Client: The target is a DNA-binding NarL/FixJ family response regulator from Nocardiopsaceae, possibly just one domain of it.

Target sequence: MDDNPRVLVVDAFSARGECLAGELVRAGIRAVWACAPPVGDVGVDVVLVDVAHPSCVSIARWGRSGTAAVLVVGAMGHPGVLSEALASGAAGFVSVDEPPERLADAVREVSRRGTLGGHRLTRRQAQVLALMATGLANREIAGRLGIRPHTVKNHVQSILGKLGVASRAAAAAALSGAVGGHARS

Starting minibinder: SEEQYKEDLDEIYEKYNEKLKKLFDEFFELEESPKATKEQIKESKKKIKQLSKNYKKEIKQLEKKFEELQQ

Folding the sequences together gives this model.
């Protein structure tokens, strides 16, 4: 049982990436920054990537291989990118507005789950999440996607579980960036 | 050709990944060692940064070569 994963922070900006890696190290997590993404198994358990990174979605897709869990971090100014990253294989998301302890907890959680069939959104769930973020009701989402409202409801429940939030409102708030990670109810 | 471009790209990817894995193993071993100096850890981080720069340069050069062949 290894609660100390090896983390690669992928960020185009060295100052920001090293700061984030430093926060993880202060929380007792082994972490290092690099400006280029991995393309295969590089001996890390978690890849942490900023949602604004140009390669965020492709890094999430690489994480589908299961060699490392991909955790997306950032403000909610990029809901479309976040939705696509989650659909592509990202194991979760953490807002930069959350305390550093929350980031460390998320890293440990995805590290444990990523080796046993990690949490990622299906393509349909990512579409539903993106439409939820715009404020559409389940019936409106269903109309847009050409599916039944009950099917949307089931997708929403799965999305809430995968994001680790208790309500639709909390999921929308986490995606907006305006209240991302401030509340846990 | 497009096939040659993809083969060349895969070669760069595999080389970069192999080197990156080795540098990560070295870095994490240094951070866990009580004997490691701050300078050793700093030098290890510098190697990772330089590898990333070299990789980006190789990719950019390959993309330029492919674009020229498409004309």
């Amino acid at each position: 049982m290894d609660d100390n994963p090896r983390v690669l922070v992928v960020d185009a900006f060295s100052a920001r990436g090293e700061c984030l890696a430093g926060e993880l190290v202060r929380a007792g997590i082994r972490a290092v920054w690099a400006c280029a993404p991995p393309v295969g198994d590089v001996g890390v358990d978690v890849v942490l990537v900023d949602v604004a990174h140009p390669s965020c979605v492709s890094i999430a897709r690489w994480g589908r291989s299961g060699t490392a869990a991909v955790l997306v971090v950032g403000a909610m100014g990029h809901p479309g990118v976040l939705s696509e990253a989650l659909a592509s294989g990202a194991a979760g998301f953490v807002s930069v507005d959350e305390p550093p302890e929350r980031l460390a907890d998320a890293v440990r959680e995805v590290s444990r789950r990523g080796t046993l069939g990690g949490h990622r959104l299906t393509r349909r769930q990512a579409q539903v999440l993106a439409l939820m973020a715009t404020g559409l009701a389940n019936r409106e989402i269903a109309g847009r996607l050409g599916i039944r409202p009950h099917t949307v409801k089931n997708h929403v429940q799965s999305i809430l579980g995968k994001l680790g939030v208790a309500s639709r409102a909390a999921a929308a708030a986490a995606l907006s960036g305006a209240v991302g990670g401030h509340a846990r109810s | 050709s497009e096939e040659q471009y993809k083969e060349d790209l895969d070669e760069i990817y595999e080389k970069y990944n192999e080197k990156l894995k080795k540098l990560f193993d070295e870095f994490f071993e240094l951070e866990e060692s009580p004997k490691a100096t701050k300078e050793q850890i700093k030098e290890s981080k510098k190697k990772i940064k330089q590898l990333s720069k070299n990789y980006k340069k190789e990719i950019k050069q390959l993309e330029k070569k492919f674009e020229e062949l498409q004309q």

Consultant: Every structure and binding outcome here is a computed prediction, and none comes from an assay.

Client: What happens if the binder's glutamate 31 goes to leucine and isoleucine 48 to valine?

Consultant: The design comes out behind in the prediction. Glu31 originally grazes the target's Ala31, and Ile48 its strand from Val32 to Ala34. The mutant has no reliable placement, which such light contacts hardly explain.

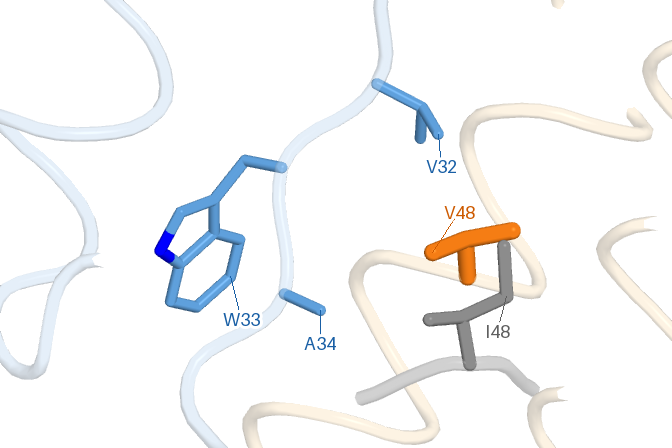
Isoleucine 48 to valine beside target Val32, Trp33 and Ala34, with the old side chain gray, the new orange and target residues blue. Each close-up shows one of several predicted models, with close polar atoms joined by dashes; the text follows the consensus of the predictions, so the two can differ.

Client: And asparagine 17 to leucine with lysine 56 to isoleucine?

Consultant: That is predicted to be harmful. Asn17 hydrogen-bonds to the backbone of target Gly40, while Lys56 lies against target Cys35 and Ala36. Leucine's side chain cannot make that bond, which may be why no dependable pose emerges.

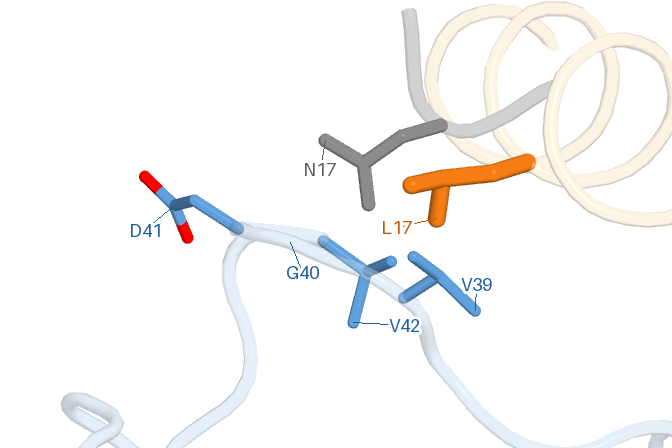
Asparagine 17 to leucine, with target Val39 through Val42.

Client: Phenylalanine 27 to leucine and lysine 49 to arginine?

Consultant: These come out behind in the prediction. Phe27 rests on target Val32 and Lys49 on target Trp33. The mutations preserve hydrophobicity and charge, yet the binding mode becomes uncertain, so shape may matter at either site.

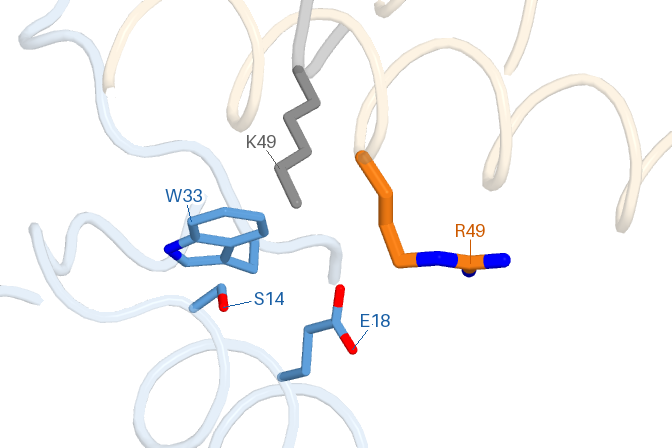
Lysine 49 to arginine, with target Ser14, Glu18 and Trp33.

Client: What about tyrosine 16 to tryptophan and glutamate 31 to methionine?

Consultant: The pair is predicted to be helpful, making this the best design so far. Tyr16's hydrogen bonds to the target backbone at Ala36 and Pro37 disappear, and Trp16 finds no stable contact. But Met31 settles against target Val25 and Arg30, plausibly because its flexible, nonpolar chain suits valine and arginine's hydrocarbon stem. The binder's Phe27 also gains target Ala31, and Phe28 gains Val44.

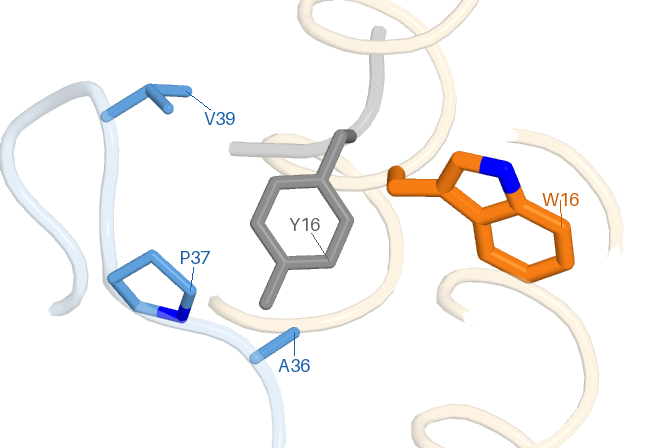
Tyrosine 16 to tryptophan, with target Ala36, Pro37 and Val39.

Client: From there, phenylalanine 24 to tryptophan and tyrosine 55 to isoleucine?

Consultant: The prediction puts that far behind. Phe24 sits among the target's Leu8, Val32 and Val42, and Tyr55 covers its Ala36. The mutant cannot be placed with confidence. Tryptophan may overcrowd that hydrophobic patch, though losing Tyr55's ring could also contribute.

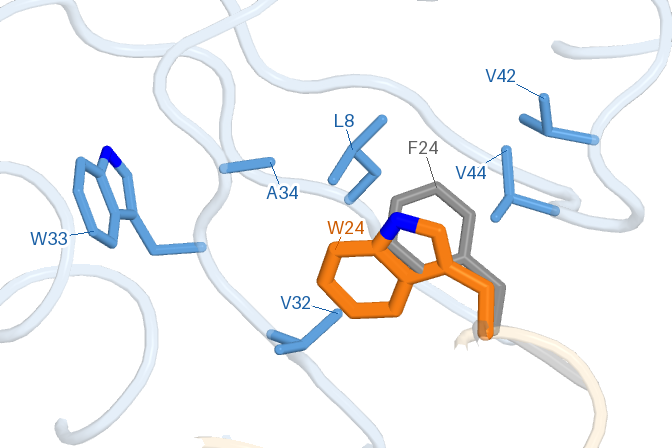
Phenylalanine 24 to tryptophan, overlaid on the earlier pose, with target Leu8, Val32, Val42 and Val44.

Client: Phenylalanine 24 to leucine, with glutamine 61 to aspartate?

Consultant: This comes out far ahead in the prediction and becomes the best design so far. Leu24 keeps target Leu8 and Val42 but gives up Val32. The binder's Trp16 now meets target Ala36 and hydrogen-bonds to Pro37's backbone, while Leu20 reaches target Pro38. Perhaps the smaller leucine lets the helix settle against this loop. Position 61 has no lasting target contact either way, but an indirect contribution remains possible.

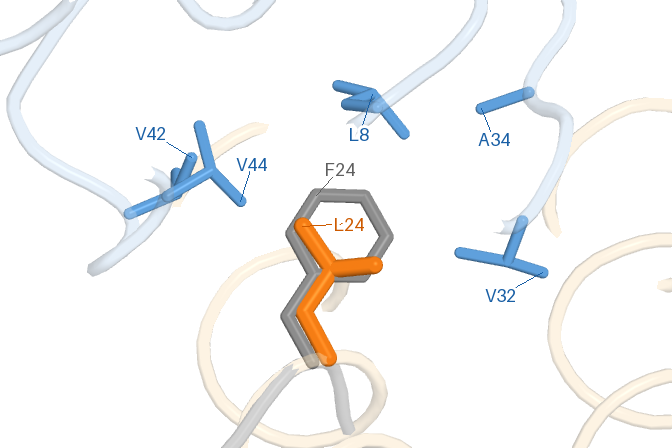
Phenylalanine 24 to leucine, with target Leu8, Val32, Val42 and Val44.

Client: Building on that, leucine 24 to proline and aspartate 25 to glutamate?

Consultant: Those are predicted to be very harmful. Leu24 engages target Leu8 and Val42, whereas Asp25 only skims target Arg6 and Val42. No trustworthy pose remains. Proline lacks the backbone hydrogen a helix needs, so it probably disrupts the binder's first helix.

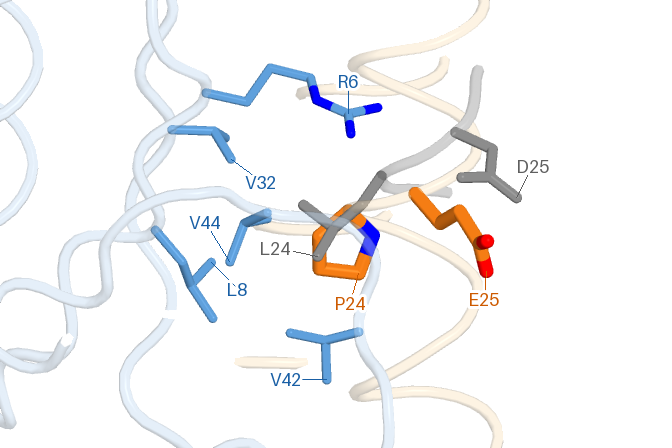
Leucine 24 to proline and aspartate 25 to glutamate, with target Arg6, Leu8 and Val42.

Client: Leucine 20 to phenylalanine and leucine 24 to valine?

Consultant: They fall far behind in the prediction. Position 20 trades target Pro38 for Ala34, and Val24 loses target Leu8, merely brushing Val42 and Val44. The binder's Trp16 and Asn17 also lose their hydrogen bonds to the target loop. Valine may be too short, and the new ring may displace the helix.

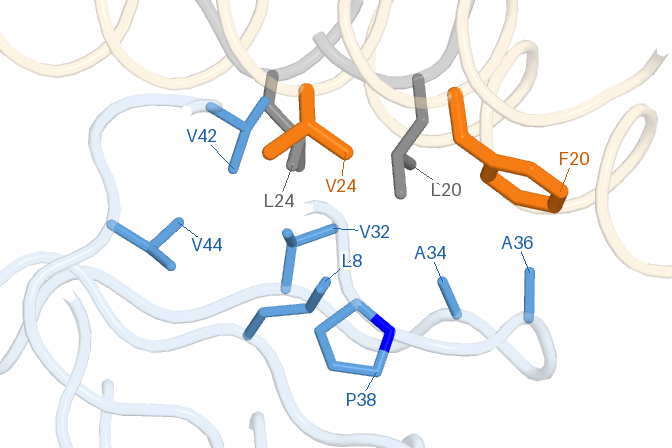
Leucine 20 to phenylalanine and leucine 24 to valine, with target Leu8, Ala34, Pro38 and Val42.

Client: How do lysine 21 to tyrosine and serine 52 to valine fare?

Consultant: They are predicted to be very harmful, leaving the complex poorly defined. Lys21 lies along target Val42. Ser52 tucks against target Trp33 and Cys35, hydrogen-bonding to the latter's backbone. Valine removes the hydroxyl and adds bulk in what seems a tight spot, although Tyr21 may share responsibility.

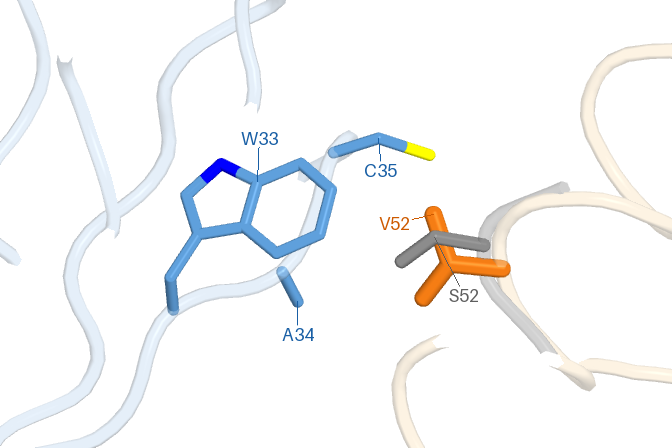
Serine 52 to valine, overlaid on the earlier pose, with target Trp33, Ala34 and Cys35.

Client: Suppose we revert tryptophan 16 to tyrosine and methionine 31 to glutamate?

Consultant: The reversal comes out far behind in the prediction. Tyr16 hydrogen-bonds to target Ala36 instead of Pro37 and loses Ala34. Glu31 only grazes target Val25 and Arg30, where methionine sat snugly. This supports the tryptophan and methionine as a pair, without separating their contributions.

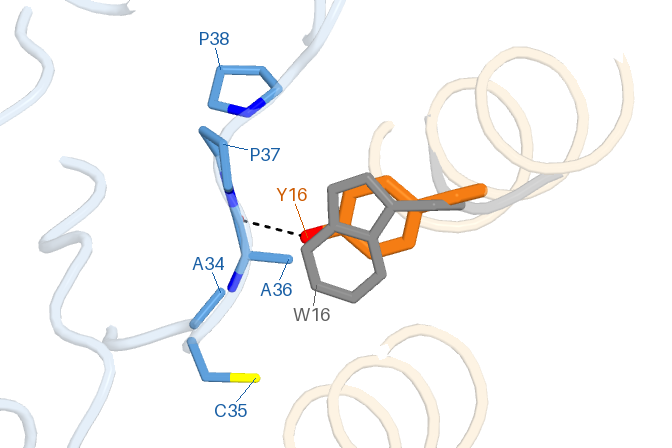
Tryptophan 16 to tyrosine, with target Ala34 through Pro38.

Client: Leucine 24 to asparagine and phenylalanine 28 to valine?

Consultant: That combination is predicted to be very harmful, and no convincing pose results. Phe28 spans the target's Arg6, Val7, Arg30, Val32 and Val44, a surface valine is probably too small to cover. Asn24 would also put a polar amide against the target's oily Leu8 and Val42.

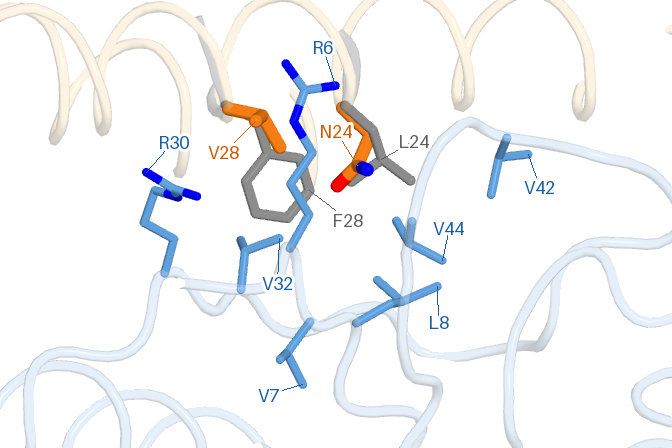
Leucine 24 to asparagine and phenylalanine 28 to valine, overlaid on the earlier pose, with target Arg6, Leu8, Arg30 and Val42.

Client: Leucine 24 back to phenylalanine, with lysine 45 to arginine?

Consultant: The prediction places this far behind. Phe24 adds target Val32 and Val44 to leucine's partners, but the binder's Leu20 loses target Pro38, and Arg45 scarcely reaches target Val32, where lysine rested. Extra contact at position 24 may cost a good fit elsewhere.

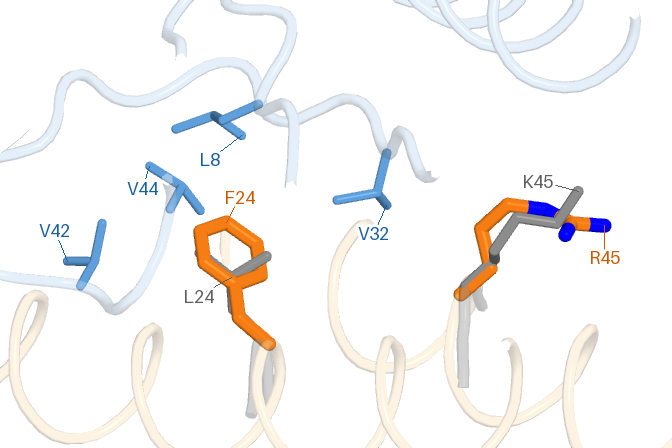
Leucine 24 to phenylalanine and lysine 45 to arginine, with target Leu8, Val32, Val42 and Val44.

Client: Leucine 20 to phenylalanine and leucine 24 to methionine?

Consultant: These are predicted to be very harmful. Phe20 spreads from target Pro38 onto Pro37 and Val42, Met24 adds target Val32 and Val44, and the binder's Lys21 gains a salt bridge to target Asp41. However, the binder's Trp16 loses target Ala36 and its hydrogen bond to Pro37. The larger side chains may shift how the loop is held.

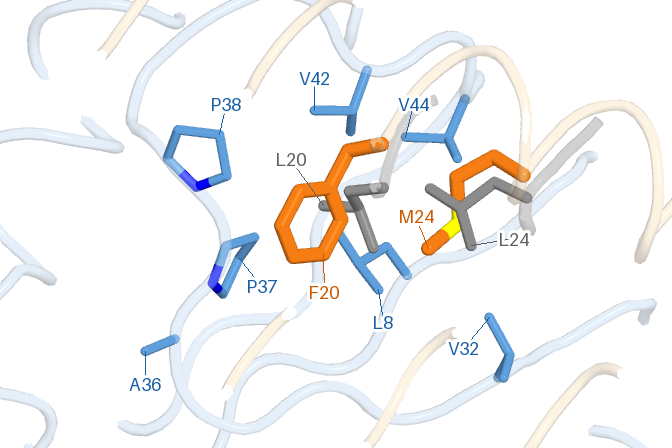
Leucine 20 to phenylalanine and leucine 24 to methionine, with target Leu8, Pro37, Pro38 and Val42.

Client: Phenylalanine 28 to arginine and lysine 49 to isoleucine?

Consultant: The design comes out far behind in the prediction, with its placement unresolved. Arg28 would bring positive charge beside target Arg6 and Arg30, where the ring lay. Ile49 cannot keep lysine's salt bridge to target Glu18, next to Trp33. Either could be responsible.

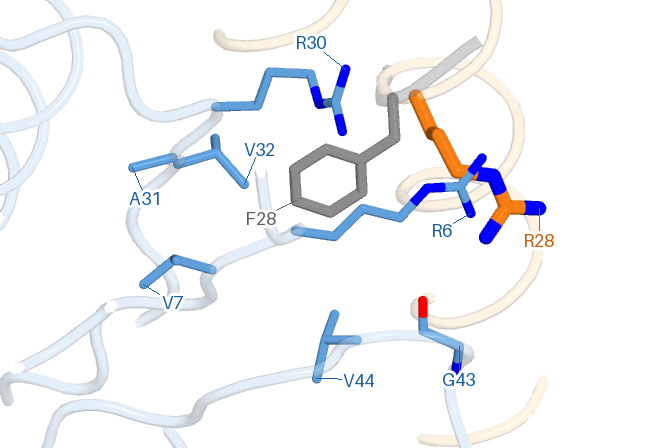
Phenylalanine 28 to arginine, overlaid on the earlier pose, with target Arg6, Arg30, Val32 and Val44.

Client: Tyrosine 13 to glutamine and lysine 56 to valine?

Consultant: They are predicted to be helpful, and both are kept. Gln13 touches target Val39 as tyrosine did. Val56 gives up lysine's hydrogen bond to the backbone of target Ala12 and only brushes Cys35 and Ala36. Those contacts don't explain the gain. It may come from the target loop, where the binder's Trp16 now leans on Pro37, Asn17 hydrogen-bonds to Asp41's backbone, and Leu20 meets Val42.

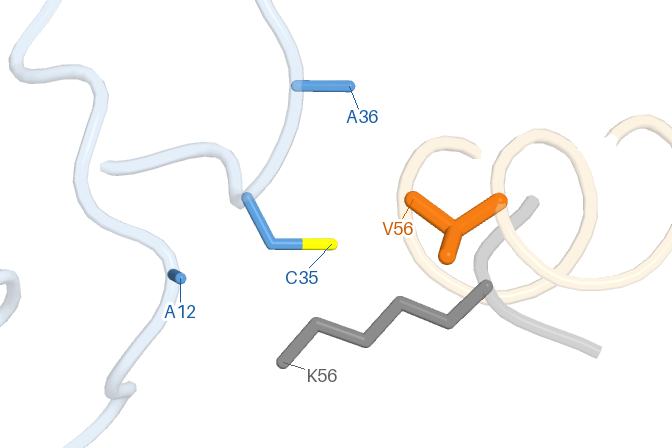
Lysine 56 to valine, with target Ala12, Cys35 and Ala36.

Client: Which design is best overall?

Consultant: That last one, which comes out far ahead of the start in the prediction, with a confidently modelled interface. It carries Gln13, Trp16, Leu24, Met31, Val56 and Asp61.

Final sequence: SEEQYKEDLDEIQEKWNEKLKKLLDEFFELMESPKATKEQIKESKKKIKQLSKNYVKEIKDLEKKFEELQQ

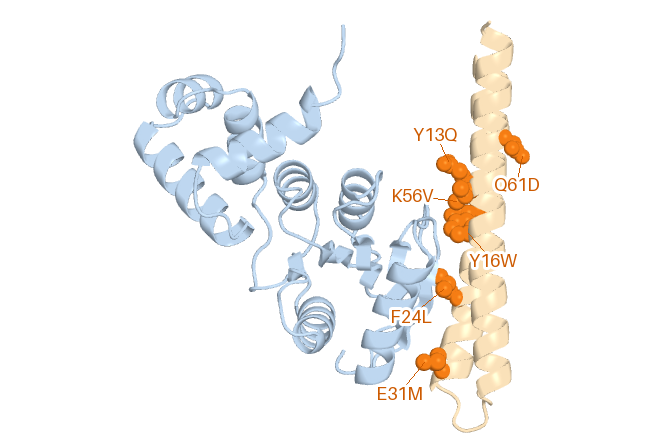
The final complex, with the target pale blue, the binder pale orange and side chains that differ from the start as orange spheres.

Client: So what does this target want from a binder?

Consultant: Mutations came in pairs, so individual preferences are inferences. The predictions favor fitted hydrophobic side chains on the binder's first helix: leucine at 24 against target Leu8 and Val42, phenylalanines at 27 and 28 over the target's strands, and methionine at 31 against target Val25 and Arg30.

For the target loop from Ala36 to Val42, they favor binder Trp16 and Asn17 bonding to its backbone, with Leu20 alongside. Small, polar Ser52 on the binder suits target Cys35. Binder Asp25 and Glu32 pair with the target's arginines, and binder Lys49 with target Glu18.

They disfavor bulkier residues at binder positions 20 and 24, a short, polar or helix-breaking residue at 24, a small or positive one at 28, and nonpolar replacements at 17, 49 and 52.